# Side-chain edits to a minibinder against a Hydrogenophaga chaperone

A largely helical protein surface that mixes aromatic, aliphatic and charged side chains poses a twofold chemical problem. A binder must cover the nonpolar groups closely enough to exclude water, yet leave the polar ones either solvated or suitably paired. The surface examined here belonged to a type III secretion system chaperone from Hydrogenophaga, and its partner was a helical minibinder of 83 residues. All structures and binding outcomes described below were computed, and none was measured.

Target sequence: MVSIPMHALNDASDARRLITQAGQRLAQITGITEVDDGSWCIDFDGGDGFAAEWSPGGSRLVLTADLGLPTPEGELSALNLALSYNALWREIGDLRIARDGDEGELMLIGELGPEDSEPETFNAALLHFVALRRWWADAIARAASANPAPPAPPGVMFERI

Starting binder: MTEKQRELVREILKEVDKIAKETGSEEAIELKAIVIIVLASASEEELEELLEKLKKAREGGEEDLKEVIDFAIEFFESLLSSQ

Structure prediction before any mutation:
Amino acid sequence: MVSIPMHALNDASDARRLITQAGQRLAQITGITEVDDGSWCIDFDGGDGFAAEWSPGGSRLVLTADLGLPTPEGELSALNLALSYNALWREIGDLRIARDGDEGELMLIGELGPEDSEPETFNAALLHFVALRRWWADAIARAASANPAPPAPPGVMFERI
Amino acid sequence: MTEKQRELVREILKEVDKIAKETGSEEAIELKAIVIIVLASASEEELEELLEKLKKAREGGEEDLKEVIDFAIEFFESLLSSQ
Repeated sequence: MVSIPMHALNDASDARRLITQAGQRLAQITGITEVDDGSWCIDFDGGDGFAAEWSPGGSRLVLTADLGLPTPEGELSALNLALSYNALWREIGDLRIARDGDEGELMLIGELGPEDSEPETFNAALLHFVALRRWWADAIARAASANPAPPAPPGVMFERI
Repeated sequence: MTEKQRELVREILKEVDKIAKETGSEEAIELKAIVIIVLASASEEELEELLEKLKKAREGGEEDLKEVIDFAIEFFESLLSSQ
């Protein structure tokens, strides 16, 4: 009796299996390092890459990539662009841009779950994530060069009555 | 970008996403990412970069992707000239 393969993404062992097959099938992946049980660094051609971590509490594989530190001149533009992106929830699903604290780099965050357990779907999600990371890093750099004069803060210092 | 133009970008995105899911095409997956960023921001620089990628991708892929690419090129060139 030939057993039917089951595709699942419910724990770190499932995630390891899917990440391993992605590295075998995607020529764009140049390296995979399991840093800890349930944490990986995934390297892509061109020196790009991202981290993957199994979230035991959420039953999700969480992808994270640094997008760069905005300059003071481009900071407002970069943050507004990131918020505009996050407003596209219908199009981006579980993807989002966040900041690591008040002064940290911007980060791209994605989540994969059981709905992504089919290998072709999983692999496409990894390729999509790295493509978005590349474009977002570039978009943040362009925001800095395009907007040299930030707006002045509102001057309502005496109007408290 | 107007709401009608935004709706057309969403239609382009739907077609690219369909092709990416059906074929696993690397070009369609990358195009999907670019179109989403255009939807978030219609900056002239992003539109110019997208057009370069579209023209390059036009030469390689499936016939269905070529039709979507041709429509997208015409539309985005129109956006640039109206800017």

In the starting model, the binder's second helix lay across the target's Tyr85, His128, Leu132, Trp135 and Trp136, while its first helix met the target's Glu91. A script chose the edits, all of them in the binder. Each candidate was built on the reference, meaning the best design so far, and compared with it.

## Ile34Leu

The Ile34Leu variant was predicted to keep its affinity. Although the pose shifted, leucine at this second-helix position rested against the target's Trp135 as isoleucine had, suggesting that either aliphatic shape suited the indole. The starting design remained the reference.

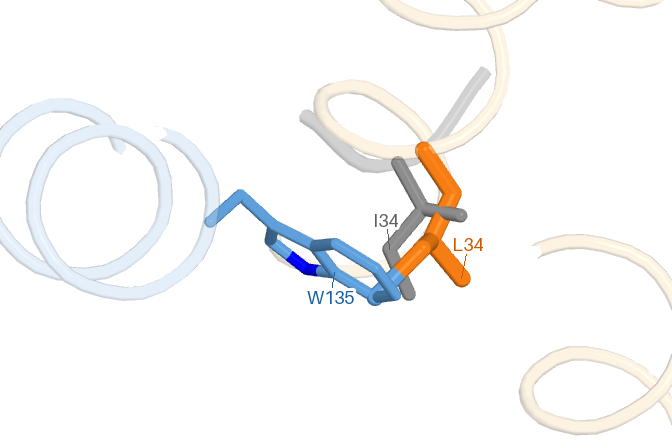
Ile34Leu beside the target's Trp135, with the old side chain in gray, the new one in orange and the target in blue. Each close-up shows one of several predicted models, with close polar atoms joined by dashes; a bond that most other predictions lack is treated as absent in the text.

## Ile29Ala and Glu30Asp

With Ile29Ala and Glu30Asp together, the model indicated a far better binder. In the second helix, Ile29 had contacted the target's Ala124, Leu127 and His128, of which alanine retained only Leu127. Glu30 had merely grazed the target, whereas Asp30 formed a salt bridge with its Arg134 and a hydrogen bond to its Trp135.

The pose shifted, bringing the binder's Arg6 and Val9 to the target's Glu91 and drawing the binder's Leu39 away. Shorter side chains may have let the helix settle more favorably, but neither edit could be credited alone. Both were carried forward.

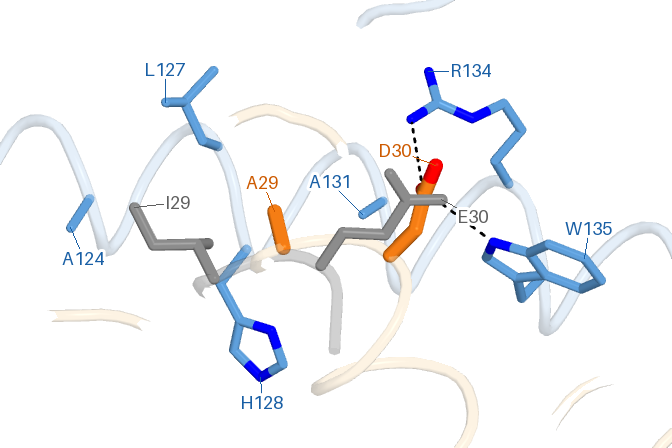
Ile29Ala and Glu30Asp with the target's Ala124, Leu127, His128, Ala131, Arg134 and Trp135.

## Glu26Gln

In silico, the affinity of the Glu26Gln variant improved over the reference. Glutamate at this second-helix position had only brushed the target's Arg134, and glutamine lightly touched Gln28, Leu127, Val130 and Ala131 as well. A neutral amide may have suited these mostly uncharged neighbors, although such faint contacts explained little, and the binder's Arg6 lost its salt bridge to the target's Glu91. This candidate became the reference.

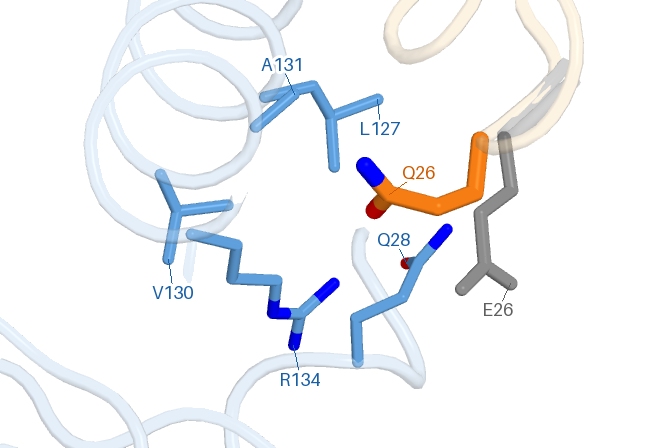
Glu26Gln among the target's Gln28, Leu127, Val130, Ala131 and Arg134.

## Phe76Val

After Phe76Val, predicted affinity worsened. From the fourth helix, the phenyl ring had lain against the target's Trp135 and Ala139, but valine made no lasting contact, presumably for lack of reach. As the pose shifted, the binder's Leu39 took up contacts with the target's Leu88 and Glu91 that its Met1 and Val9 lost. The edit was discarded.

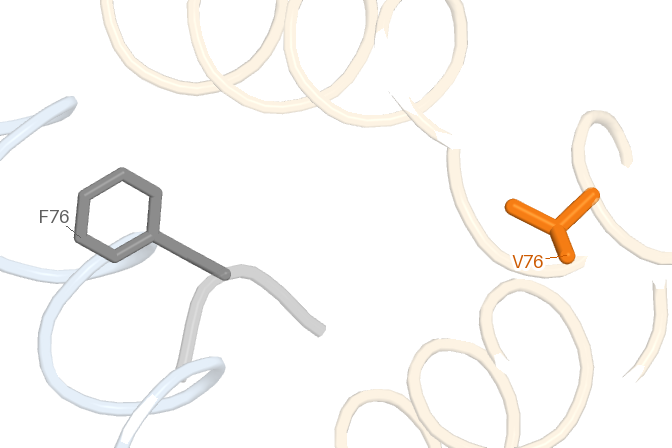
Phe76Val, with the old binder laid onto the new pose and no target residue near enough to draw.

## Asp30Ile and Ser81Ile

The pair Asp30Ile and Ser81Ile was computed to be strongly affinity-reducing, and the model found no reliable placement for the binder. Isoleucine could not reproduce the hydrogen bond from Asp30 to the target's Trp135, while the binder's Ser81, in the fourth helix, had held no stable contact. The lost bond was a plausible cause, but the effects were not separable. Neither edit was kept.

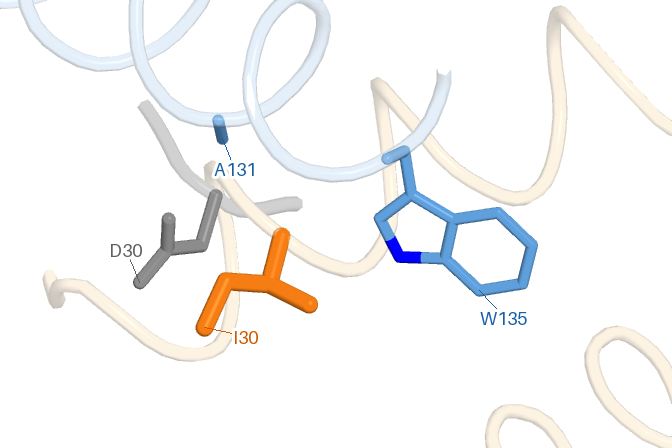
Asp30Ile near the target's Ala131 and Trp135.

## Met1Ile

The Met1Ile variant lost much of its predicted affinity and was set aside. Methionine, in the binder's terminal loop, had reached the target's Leu88, which the shorter, branched isoleucine no longer held. The pose shifted, and the binder's Phe76 left the target's Trp135 and Ala139. This wider rearrangement may account for so large an effect from a terminal residue.

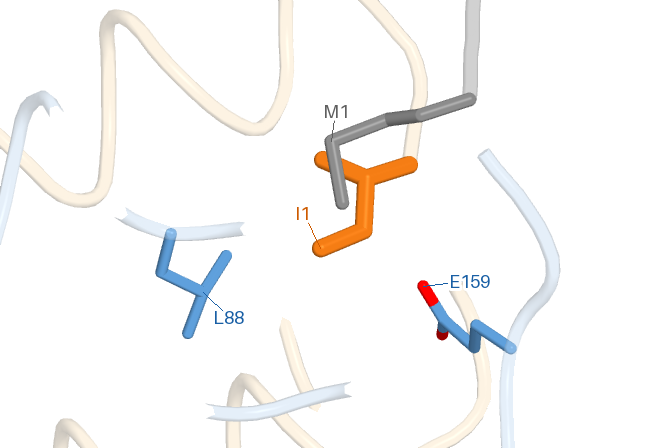
Met1Ile with the target's Leu88 and Glu159.

## Leu80Lys

Leu80Lys likely gave a poorer binder, according to the model. Like leucine, lysine at this fourth-helix position lay against the target's Ala139 and Arg142, and it added a salt bridge to Asp138. However, it also placed a positive charge beside Arg142, and in the shifted pose the binder's Glu77 lost its salt bridge to that arginine. The new ion pair apparently did not repay these costs, and leucine was retained.

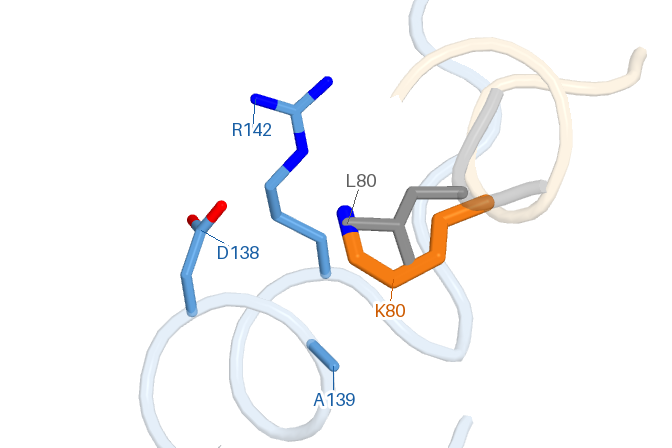
Leu80Lys with the target's Asp138, Ala139 and Arg142, the old binder laid onto the new pose.

## Ile37Gln

The computed affinity of the Ile37Gln variant fell far below that of the reference. Ile37, in the second helix, had nestled among the target's Leu132, Trp135 and Trp136. Glutamine only skimmed Trp135, and the binder adopted a different pose. Burying an amide among these largely nonpolar groups was probably too costly, and the edit was dropped.

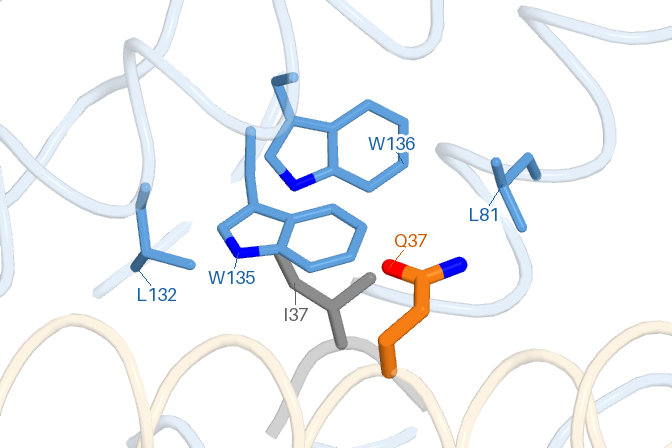
Ile37Gln with the target's Leu81, Leu132, Trp135 and Trp136.

## Ala33Phe

With Ala33Phe, modelled affinity worsened sharply, and no dependable pose emerged. The alanine methyl group had sat against the target's Ala131 and Leu132, where the binder's second helix approached closely. There was probably no room for a phenyl ring, and the reference stood.

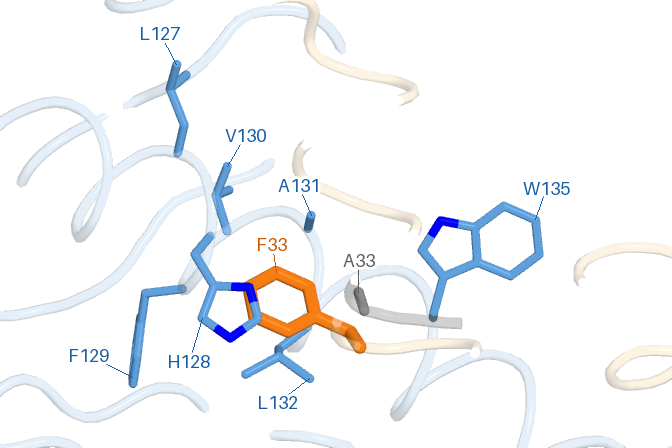
Ala33Phe near the target's Ala131, Leu132 and Trp135, the variant laid onto the earlier design's pose.

## Ile37Trp

Ile37Trp was predicted to be strongly affinity-reducing and was not retained. Isoleucine's contacts with the target's Leu132, Trp135 and Trp136 gave way to a complex that could not be modelled with confidence. Taken with the glutamine result, this suggested that the position required both nonpolar character and moderate size.

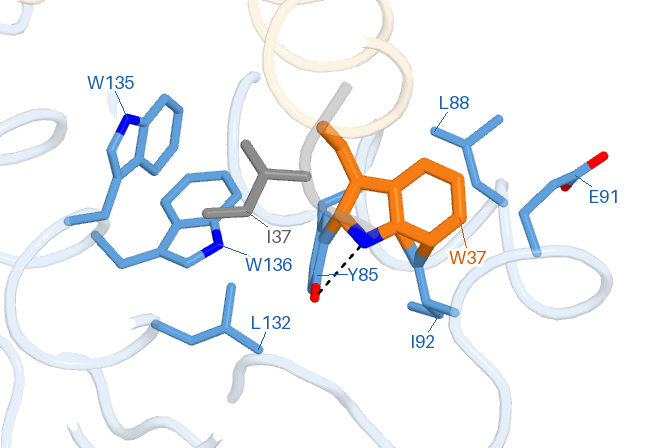
Ile37Trp among target residues including Tyr85, Leu132, Trp135 and Trp136.

## Ala33Asn and Leu80Phe

The variant carrying Ala33Asn and Leu80Phe lost a great deal of predicted affinity. Asn33 kept contact with the target's Leu132 and hydrogen-bonded to its His128, but left Ala131. Phe80 exchanged the target's Ala139 and Arg142 for its Ser77, Ala78 and Ala143. The binder's Asp30 also lost its bond to the target's Trp135. Either enlargement could have displaced the binder, and both were discarded.

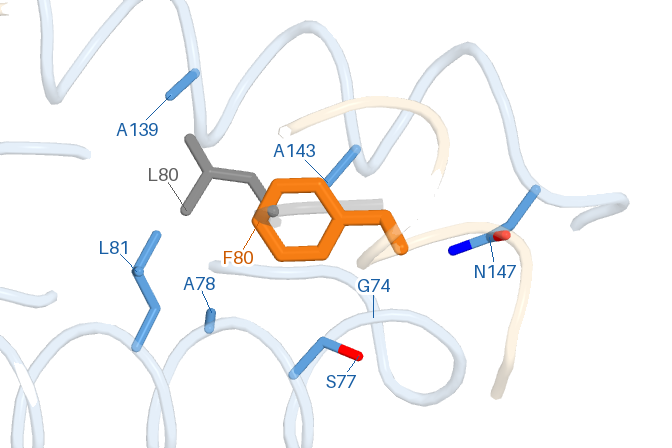
Leu80Phe near the target's Ser77, Ala78, Ala139 and Ala143, the old binder laid onto the new pose.

## Phe76Ile

Phe76Ile was modelled as a poorer binder than the reference, which was kept. Though larger than valine, isoleucine also failed to maintain the ring's contacts with the target's Trp135 and Ala139, and the pose shifted similarly. Hydrophobicity alone seemed insufficient here.

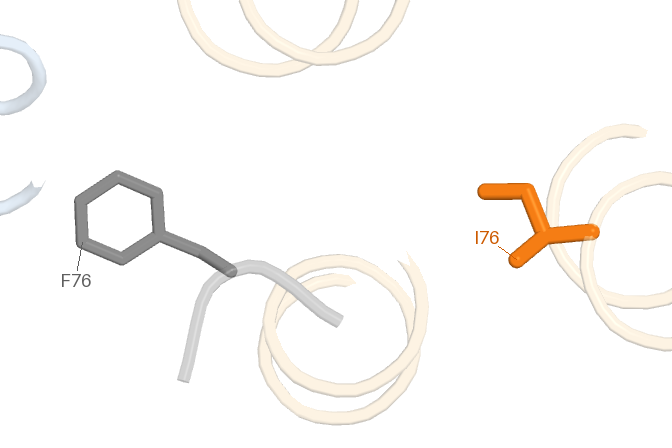
Phe76Ile, with the old binder laid onto the new pose and no target residue within drawing range.

## Phe76Thr

In silico, the affinity of the Phe76Thr variant declined, and the edit was dropped. Threonine likewise gave up the target's Trp135 and Ala139. Since polar and nonpolar branched residues fared alike, the missing ring was the likeliest common cause.

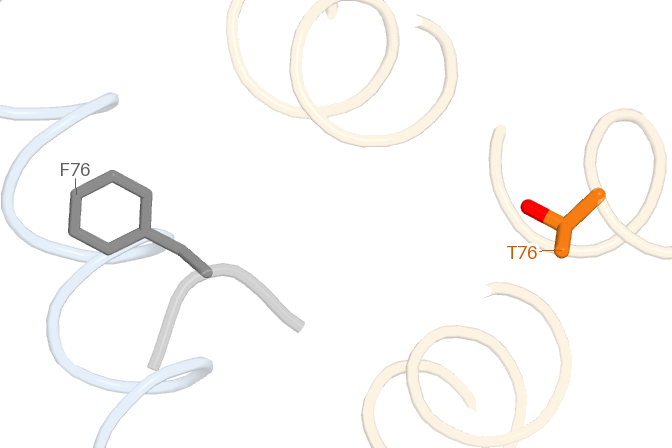
Phe76Thr, with the old binder laid onto the new pose and no target residue close enough to show.

## Asp30Tyr

Following Asp30Tyr, predicted affinity worsened greatly, and the binder had no credible pose. Tyrosine can form hydrogen bonds, but its bulky, neutral ring was presumably a poor substitute for the compact carboxylate that had engaged the target's Trp135. Aspartate stayed.

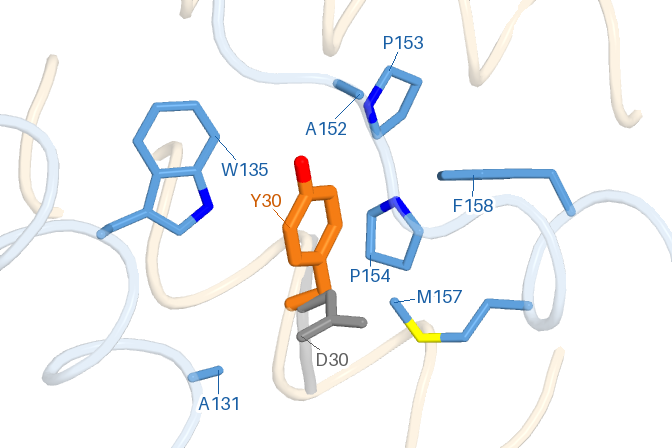
Asp30Tyr with target residues including Ala131, Trp135, Met157 and Phe158.

## Asp30Arg

Asp30Arg was computed to be strongly affinity-reducing and was also discarded. In a shifted pose, arginine made only glancing contact with the target's Ala131 and Trp135. Its side chain cannot accept a hydrogen bond from an indole, and its charge may have been unwelcome near the target's Arg134. The variants at this position together pointed to a preference for a short acceptor.

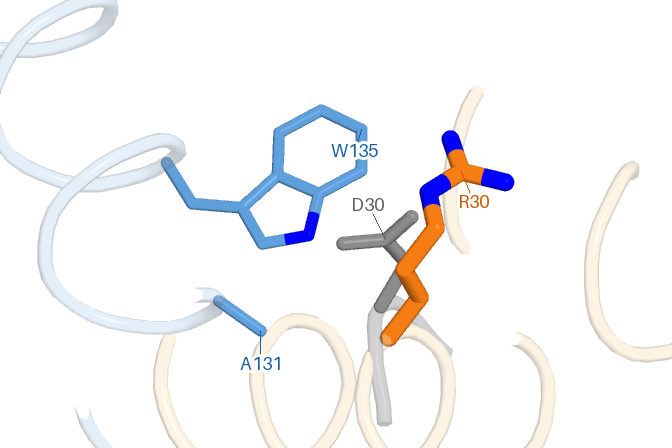
Asp30Arg beside the target's Ala131 and Trp135.

## Ile36Gly

The Ile36Gly variant gained substantially in predicted affinity and became the reference. In the second helix, isoleucine had pressed against the target's Tyr85, which glycine scarcely touched. No new contact explained the gain. Removing the side chain may have relieved crowding, enough to outweigh glycine's usual cost to helix stability.

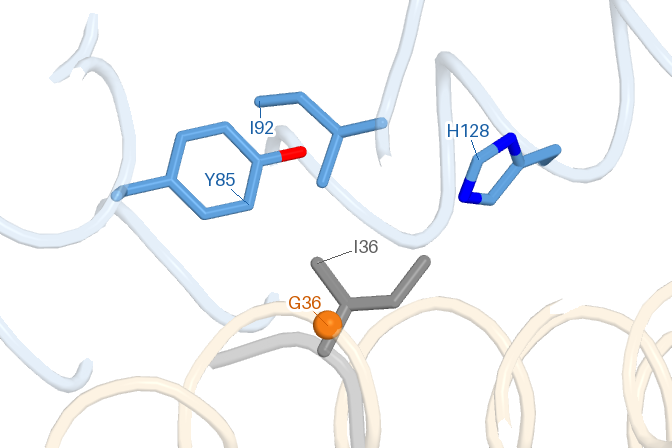
Ile36Gly with the target's Tyr85, Ile92 and His128.

## Ile34Asp

Ile34Asp likely made a poorer binder, by the model's estimate, and was not kept. Aspartate largely lost isoleucine's contact with the target's Trp135. The pose shifted, breaking the bond from the binder's Asp30 to that tryptophan and parting its Val9 and Leu13 from the target's Glu91. Given the tolerance of leucine, the position appeared to need nonpolar surface.

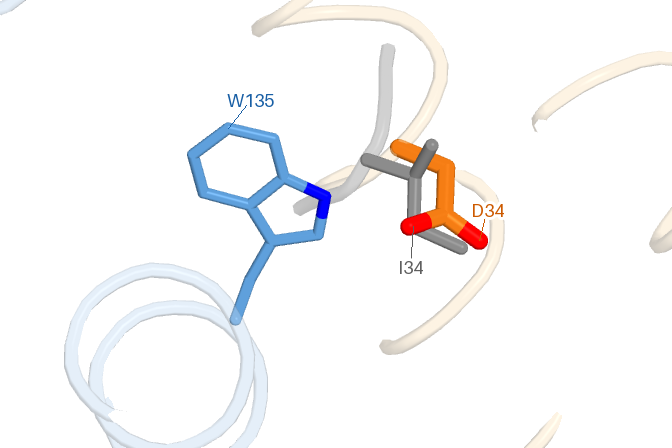
Ile34Asp beside the target's Trp135.

## Ser41Glu

The computed affinity of the Ser41Glu variant was on par with the reference. Serine, in the second helix, had grazed the target's Leu81, whereas glutamate hydrogen-bonded to the target's Ser84. That bond may only have replaced similar bonds to water, and the reference was unchanged.

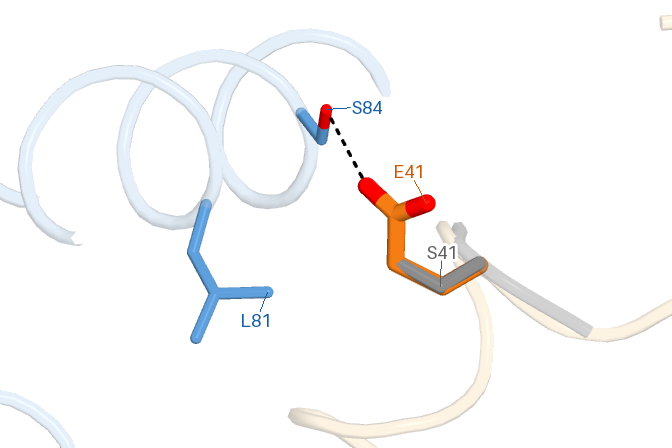
Ser41Glu with the target's Leu81 and Ser84.

## The resulting design and the target's preferences

The best design carried Glu26Gln, Ile29Ala, Glu30Asp and Ile36Gly. It was predicted to bind far better than the starting design, through a confidently modelled interface.

Final binder: MTEKQRELVREILKEVDKIAKETGSQEAADLKAIVGIVLASASEEELEELLEKLKKAREGGEEDLKEVIDFAIEFFESLLSSQ

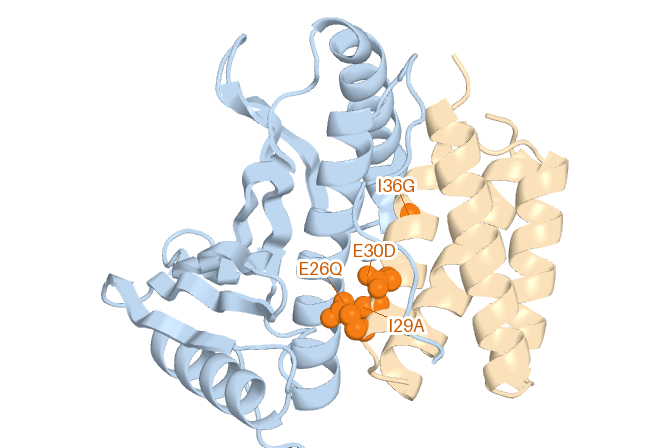
The whole final complex, with the target in pale blue, the binder in pale orange and side chains differing from the start as orange spheres.

The predictions favored an interface organized around the target's Trp135. The binder served it with isoleucine or leucine at position 34, isoleucine at 37, which also met the target's Trp136, and phenylalanine at 76, supported by Ile73. Aspartate at 30 supplied a hydrogen bond to the same tryptophan.

Elsewhere along the second helix, the models favored small residues: glycine at 36, alanine at 33 against the target's Ala131 and Leu132, and alanine at 29, though this was tested only alongside Asp30. Glutamine was preferred at 26, where it ultimately bonded to the backbone of the target's Leu127. At the margins, the binder's Met1 covered the target's Leu88, its Arg10 paired with the target's Glu91, and its Glu77 and Leu80 engaged the target's Arg142.

The predictions disfavored bulky rings at binder positions 30, 33 and 37, an acid at 34, an amide at 37, positive charge at 30 or 80, and short branched residues at 1 or 76. An added salt bridge or hydrogen bond did not by itself ensure a predicted gain, and the designs that fared best combined a close fit with intact contacts around the target's Trp135.